Design review: a minibinder against ribosomal RNA small subunit methyltransferase I from Peptoniphilaceae

Target sequence: MELQKSKIYVVPTPIGNLKDMTLRSLDVLKNVDVIYCEDTRNTSKLLNYYDIKTPLVSYHKHNEQSRSEEIIDKILLEHINCAVVSDAGMPSISDPGQILLEKAIDRDVDIEVLPGASAAITALVRSGFDSLQFAFLGFVPRKNSDKNKFYDQIKNATMTTIIYESVHRVEATVEELSEFLGDRKICVLRELTKIHESVIKGTCPEVMEMLKNETVKGEFVIVIDKLIEENEEIDVKEKLTELINDGISKKQAVKIVSDMYGLKKNDVYKESLEL

Starting binder: DDDDDEIDSALRQMADAAEEESRRRRRGSSSSSSRRNKDRAFRLLVRLIRAANRAQARANSSSSSSSSSSTREEYRRRAEELYEQILRLFARFR

The predicted pose of the binder on its target:
Amino acid sequence: MELQKSKIYVVPTPIGNLKDMTLRSLDVLKNVDVIYCEDTRNTSKLLNYYDIKTPLVSYHKHNEQSRSEEIIDKILLEHINCAVVSDAGMPSISDPGQILLEKAIDRDVDIEVLPGASAAITALVRSGFDSLQFAFLGFVPRKNSDKNKFYDQIKNATMTTIIYESVHRVEATVEELSEFLGDRKICVLRELTKIHESVIKGTCPEVMEMLKNETVKGEFVIVIDKLIEENEEIDVKEKLTELINDGISKKQAVKIVSDMYGLKKNDVYKESLEL
Amino acid sequence: DDDDDEIDSALRQMADAAEEESRRRRRGSSSSSSRRNKDRAFRLLVRLIRAANRAQARANSSSSSSSSSSTREEYRRRAEELYEQILRLFARFR
């Protein structure tokens, strides 16, 4: 298949099972002039498996500013096409390709993003948590000041949240999360798409206990259940009616419901007027 | 009697809920605010109110042979204690 020149192809790669490579992605990788990747060693394994000979050039966060301008100049001046891949999954998610794509858009370079494997989406579906709305927050930061902000985001998230963590930090991260999440459930997923895929679901203390028996390598995905807001959809009239029917004065019933559910007294009082 | 067992069980469950809510506040967890815990506390409160009302009704009944004034005074005392415990639990959820 003949590819367009002067174009960037964003190509997702498998997250653990080489058979998860799409047919169109294979055609693109075989036929572009160059492949830009994070780690040439990791990407070489994929290319060798599929007998792909296309040249590899590294592109990672440390050199992304200067490399991005060089790449765009080559595309426009030399009329080449290229593919951008990450170590696994969809490029630009938690990886250094974002600057290249931003600059390419600014300079009117044609971009095509191919569909493919995503660890975040696979983990979300496998977790069984509400998937209609979700947030992907990436890897847990290393600096403590950044960690606290990161964990506060998760604590207050009213949609399912997805984060990545390494095997060396996953136990510590679950322990740290336990201080923020209370009873909320999490799902820790290991070896997604592989024969020995492992899914551990429960509260943070329950998950910490189960993780002690994991002999592990690789990366983990953690999916965290959403926060349910306290005052969401409280039937104030029902609560007031129940108290009043049992002999509590209207004034005291308003105070009890307001204080117990953290509601504004005037709002609860307005509901009582119809009783 | 069945009312005494219900009151004792509900009081124990209220103490557990209050301690759980206090633990969540010390940890600073927003998830301690799950509606489920507050609904549970509300239902326990209603149970205590109903038990106090039955105890008050027994204390006010003078028609049957109250075999001992200490028995009637015990029901009045429990009703007062239950009302006070309800008011104190109410204050803890601010």

The site lay near the target's C-terminus, where the hydrophobic side chains of L243, I248, I256, M260 and Y261 sat among charged residues such as K239, E242, D246 and D259. The 94-residue binder met it mainly with helix 2, supported by the end of helix 3. All structures and binding effects described here were computed, not measured in a laboratory.

Each design was made from the incumbent, the best design so far, and compared with it. Mutations always refer to the binder.

1. K38R+D39A+F42Y changed helix 2. K38 had paired with target E230 and touched Y261, D39 had bonded to K239 and Y261, and F42 had nestled among K239, L243, M260 and Y261. According to the prediction, the binder became far worse at holding the target. No reliable binding mode emerged. Losing the aspartate's bonds or adding a hydroxyl to a largely hydrophobic patch could have hurt, but neither was tested alone.

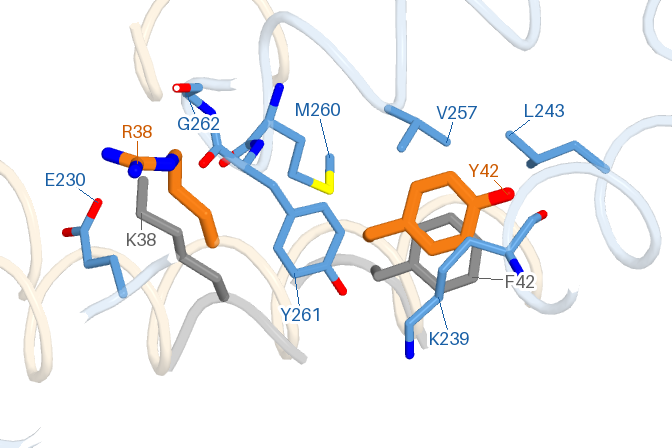
F42Y and K38R overlaid on the earlier pose near target E230, L243, M260 and Y261, with old side chains gray, new ones orange and target residues blue. Only one of the repeated predictions is pictured each time, with dashes for its possible hydrogen bonds; the description keeps to bonds found in a majority of the models.

2. S29G+L45F altered a loop serine with no stable target contact and a helix 2 leucine that grazed target I256 and M260. The design underperformed the incumbent in the model. F45 reached L243 and I256, but the binder shifted and its F93 left M260. The ring may have been too bulky, although the glycine's effect was not separated.

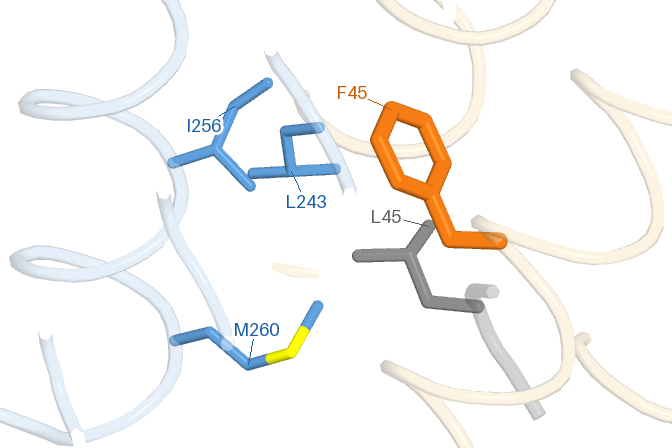
L45F beside target L243, I256 and M260.

3. F90Q replaced a helix 3 ring that had rested on target K255, I256 and D259. Predicted binding improved, and this design became the incumbent. Q90 retained only I256, which binder L45 now also packed against. A slimmer, polar side chain probably suited this partly charged edge and let the neighbouring leucine settle.

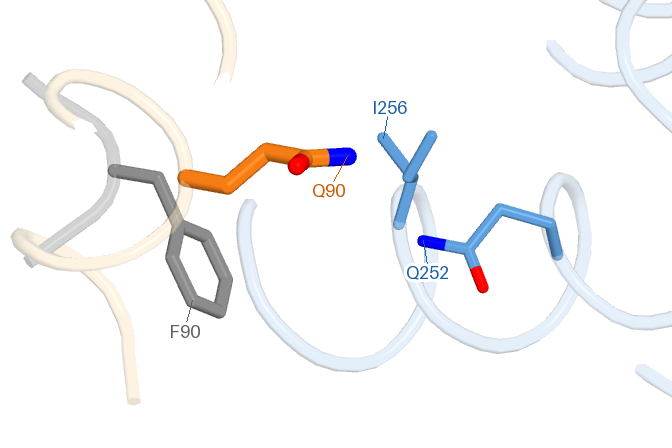
F90Q near target Q252 and I256.

4. R94A shortened the binder's last residue, which had paired with target D259 at the start but had no consistent partner in the incumbent. Computed affinity was about maintained, and the mutation was not kept. A94 merely brushed D259, suggesting that the arginine had contributed little in this pose.

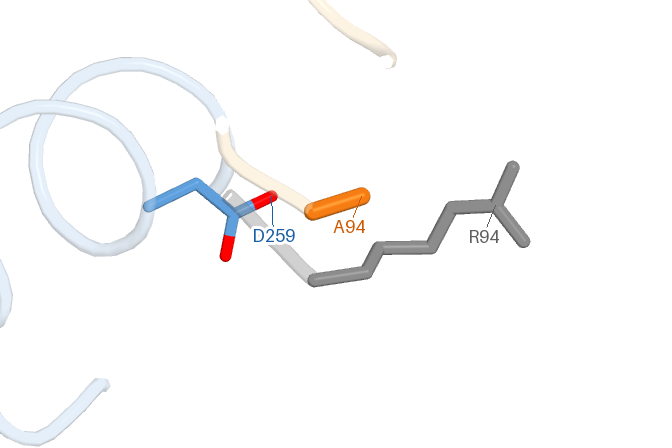
R94A beside target D259.

5. D39N+R40Q+Q90T changed the aspartate bonded to target K239 and Y261, a helix 2 arginine with no lasting target contact, and the glutamine on I256. The prediction made this binder better at holding the target, and it became the incumbent. In a shifted pose, N39 hydrogen-bonded to E230 and Y261, and T90 touched I256 and M260. Binder R35 gained Y261, L45 moved from I256 to L243, and Y83 reached I248. The compact threonine may have let the helices seat better, but no single mutation could be credited.

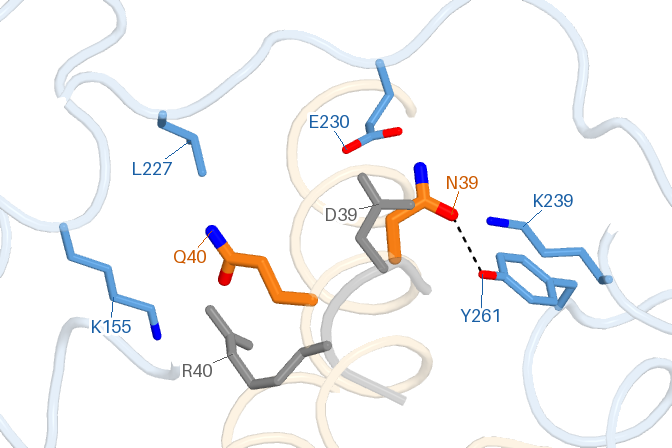
D39N and R40Q, with target E230, K239 and Y261.

6. V46L lengthened a helix 2 side chain lying against target E242. The design roughly matched the incumbent in the model and was set aside. L46 still lay on E242, while binder R50 lost its salt bridge to that residue and R35 left Y261. There seemed to be room for leucine, but no net benefit.

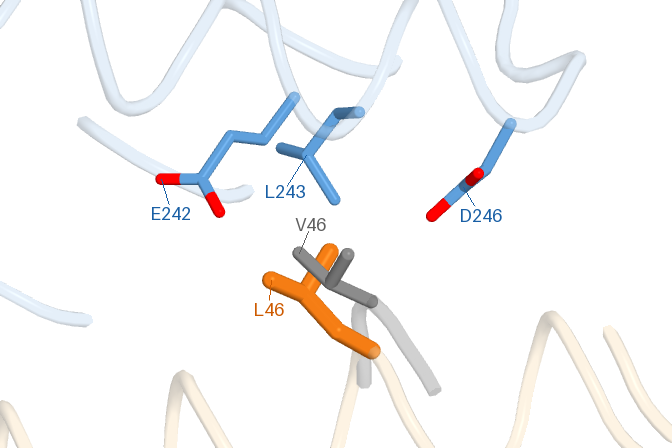
V46L beside target E242, L243 and D246.

7. E20Q+N39H+L87I changed a helix 1 glutamate without a steady partner, the asparagine bonded to target E230 and Y261, and a helix 3 leucine on I256. Predicted binding suffered. H39 kept Y261 but not E230, and I87 only skimmed Q252. The binder shifted, bringing its M14 and L45 onto M260 but taking R35 off E232, I234 and Y261. Weaker anchoring at either position 39 or 87 could have been responsible.

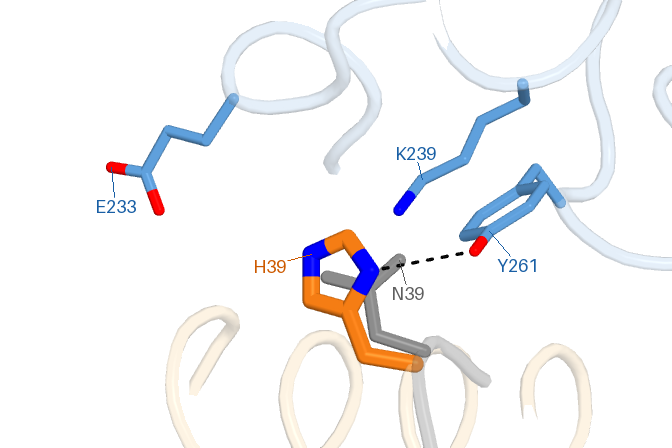
N39H near target E233, K239 and Y261.

8. T90M replaced the threonine resting on target I256 and M260. Computed affinity fell sharply. M90 touched the same residues, while binder R35, L45 and Y83 lost Y261, L243 and I248, respectively. Together with design 3, this suggested that a large hydrophobic side chain at position 90 hindered the seating of the rest of the binder.

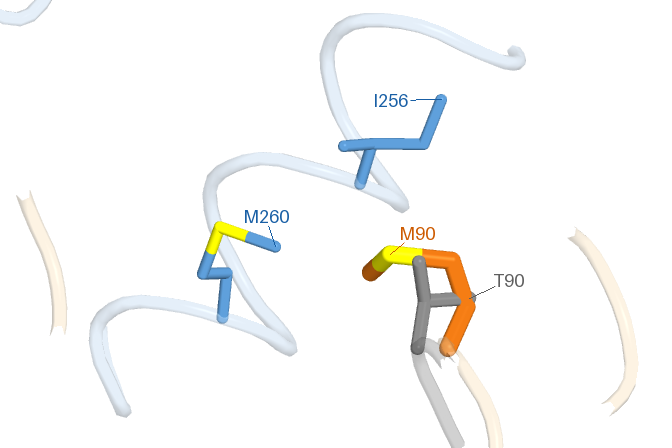
T90M beside target I256 and M260.

9. V46Y put an aromatic ring in place of the valine on target E242. According to the prediction, the binder held the target much less well. Y46 touched E242 and hydrogen-bonded to D246, and binder M14 reached M260, but the L45–L243, Y83–I248 and R50–E242 contacts disappeared. Leucine had lost that same salt bridge without evident cost, so the ring's bulk was the likelier problem.

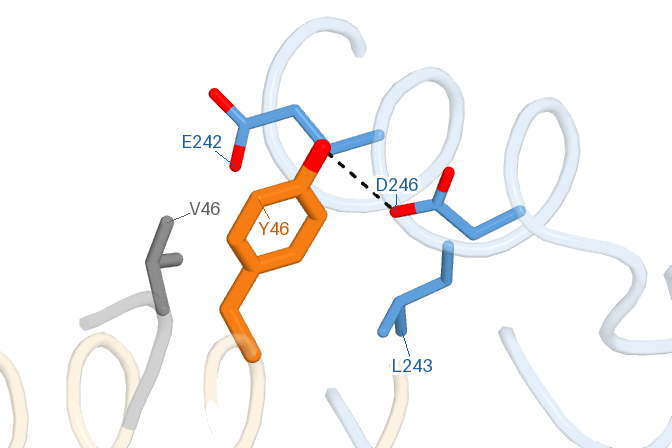
V46Y beside target E242, L243 and D246.

10. N39V+T90Y+A91R changed the asparagine bonded to target E230 and Y261, the threonine on I256 and M260, and a helix 3 alanine just reaching D259. The design fell far below the incumbent in the model, which could not place it with confidence. Valine's side chain could not hydrogen-bond to Y261, and tyrosine restored bulk at position 90; either was a plausible cause, as was the added arginine.

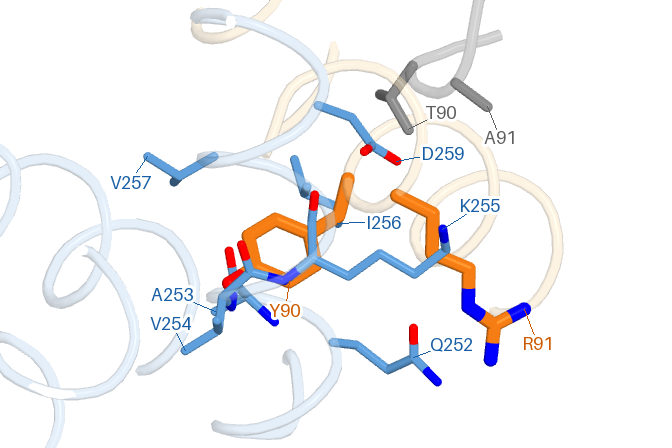
T90Y and A91R overlaid on the earlier pose near target K255, I256 and D259.

11. Q13E+N39D changed a helix 1 glutamine with no regular target contact and reverted the asparagine bonded to target E230 and Y261. Predicted binding was essentially unaffected, and the incumbent stayed. D39 again paired with K239 and kept the Y261 hydrogen bond, while binder R35 left Y261. Either residue seemed to serve at position 39, making D39N a less likely source of the gain in design 5.

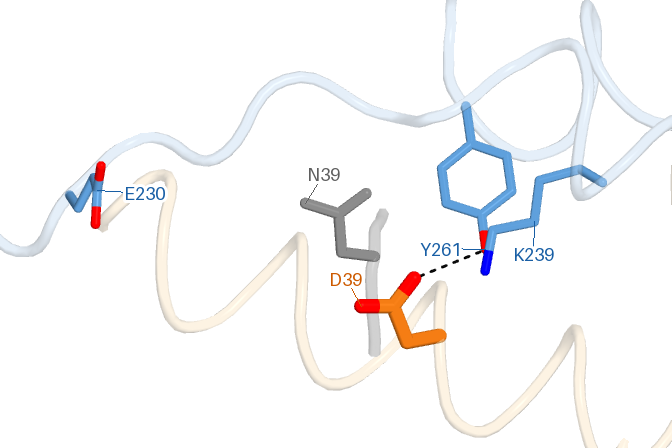
N39D among target E230, K239 and Y261.

12. L44I+F93M changed a helix 2 leucine with no persistent target contact and the helix 3 ring on target M260. Computed affinity held about level, and neither mutation was adopted. M93 still met M260, although binder L45 left L243 and T90 left I256. A long, flexible hydrophobic side chain could apparently stand in for the ring.

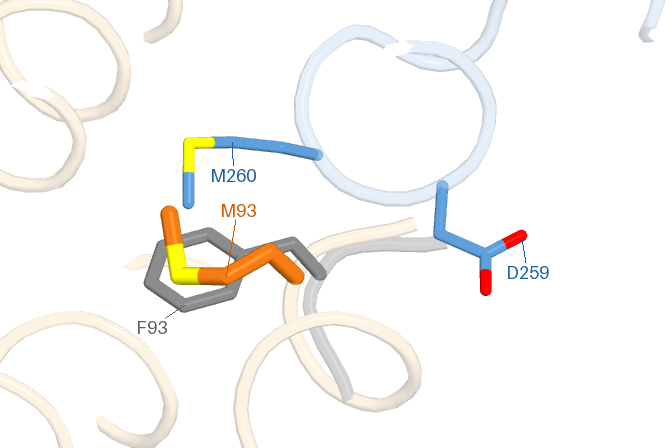
F93M beside target D259 and M260.

13. L87W+F93I altered the helix 3 residues lying on target I256 and M260, respectively. The prediction made the binder far worse at holding the target. W87 touched Q252 and I256, and I93 kept M260, but the pose moved. Binder L45 lost L243, Y83 lost I248, and R94 lost a backbone hydrogen bond to D259. Tryptophan's bulk or isoleucine's shorter, branched shape may have unseated helix 3.

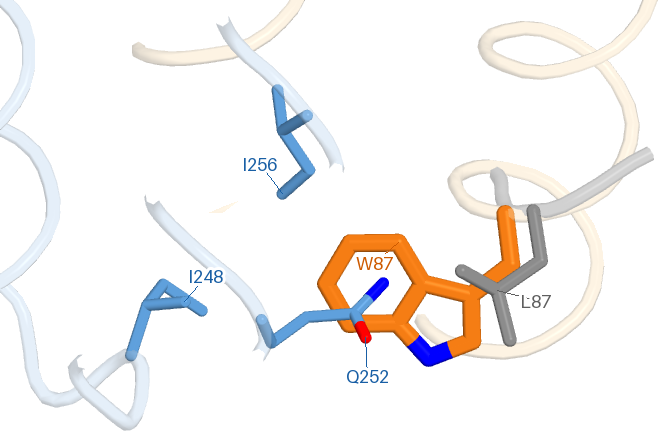
L87W near target I248, Q252 and I256.

14. K38Q+R94A removed positive charges from the lysine on target Y261 and the terminal arginine, which by now held D259 through a salt bridge and a backbone hydrogen bond. The design outperformed the incumbent in the model and replaced it. Q38 and A94 still lay against Y261 and D259. Helix 1 engaged, with M14 on M260 and R25 hydrogen-bonding to the backbone of D259 and M260, while binder L45, Y83 and L87 lost L243, I248 and I256. The new helix 1 contacts may have outweighed those losses. R94A alone had been neutral, but in a different pose, so the gain could not be assigned to K38Q.

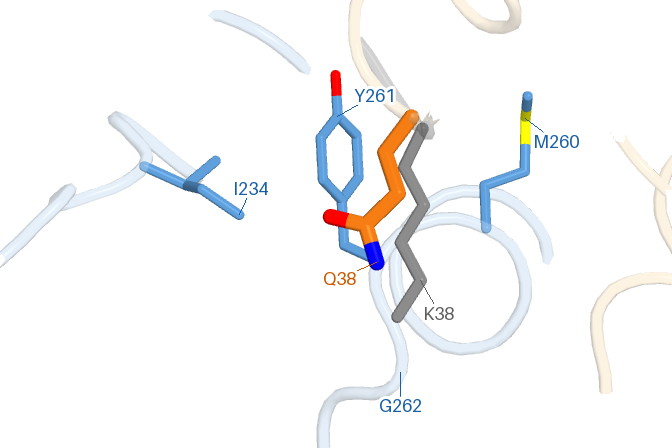
K38Q near target I234, M260 and Y261.

15. L45F+F93V changed the leucine now on target M260 and the ring spanning D259 and M260. Predicted binding suffered badly. F45 touched L243, I256 and M260, but V93 made no stable contact, and the shifted binder lost the M14 and R25 interactions. As in design 2, a ring at position 45 came with a displaced pose, and valine was probably too short to cover M260.

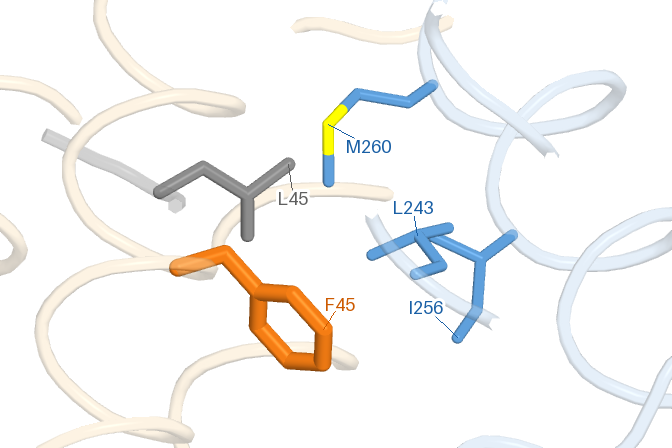
L45F among target L243, I256 and M260.

16. S32K+V46L changed a helix 2 serine that grazed target E232 and the valine on E242. Computed affinity was about the same, so the incumbent stayed. K32 lay against E232 without forming a salt bridge. L46 stayed on E242, which gained contact with binder F42 but again lost its pairing with R50. The gains and losses may simply have balanced.

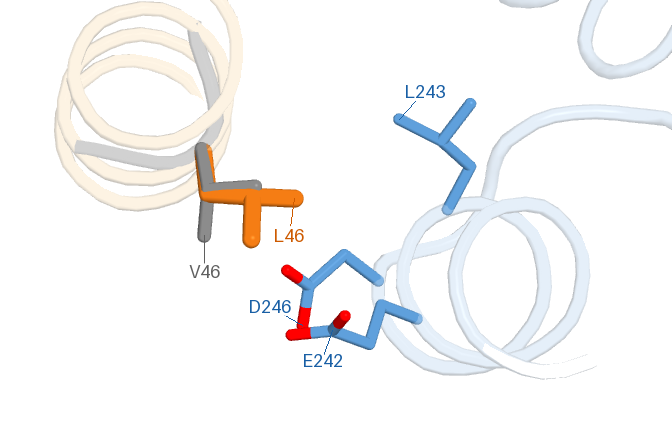
V46L beside target E242, L243 and D246.

Design 14 was the best overall, carrying K38Q+D39N+R40Q+F90T+R94A relative to the start. It was predicted to bind far better than the starting binder, with a confidently modelled interface.

Final binder: DDDDDEIDSALRQMADAAEEESRRRRRGSSSSSSRRNQNQAFRLLVRLIRAANRAQARANSSSSSSSSSSTREEYRRRAEELYEQILRLTARFA

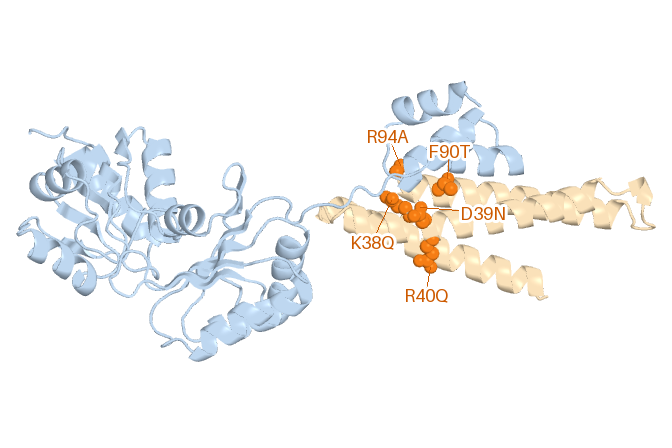
The final complex, with the target pale blue, the binder pale orange and side chains that differ from the start as orange spheres.

The predictions favored a hydrophobic centre with a polar rim. Binder F42 covered target L243, M260 and Y261, while M14, L45 and F93 converged on M260 and I49 met I248. Around them, binder R50 paired with E242 and D246, R25 and N53 bonded to the target's backbone, and R35 lay along E232 and I234. Several of these were never mutated, so their importance was inferred from contacts alone.

Among the positions varied, the model favored a small polar residue at 90, asparagine or aspartate at 39 to hydrogen-bond to target Y261, valine or leucine at 46, and phenylalanine or methionine at 93. Neutral residues at 38 and 94 did well together. It disfavored methionine or phenylalanine at 90 and tyrosine at 46. Rings at 45 and 87 and short branched residues at 93 also fared poorly, though only in combination with other mutations. Larger side chains often added local contacts while predicted binding fell, so the main thing to avoid was bulk that disturbed how the helices sat on the target.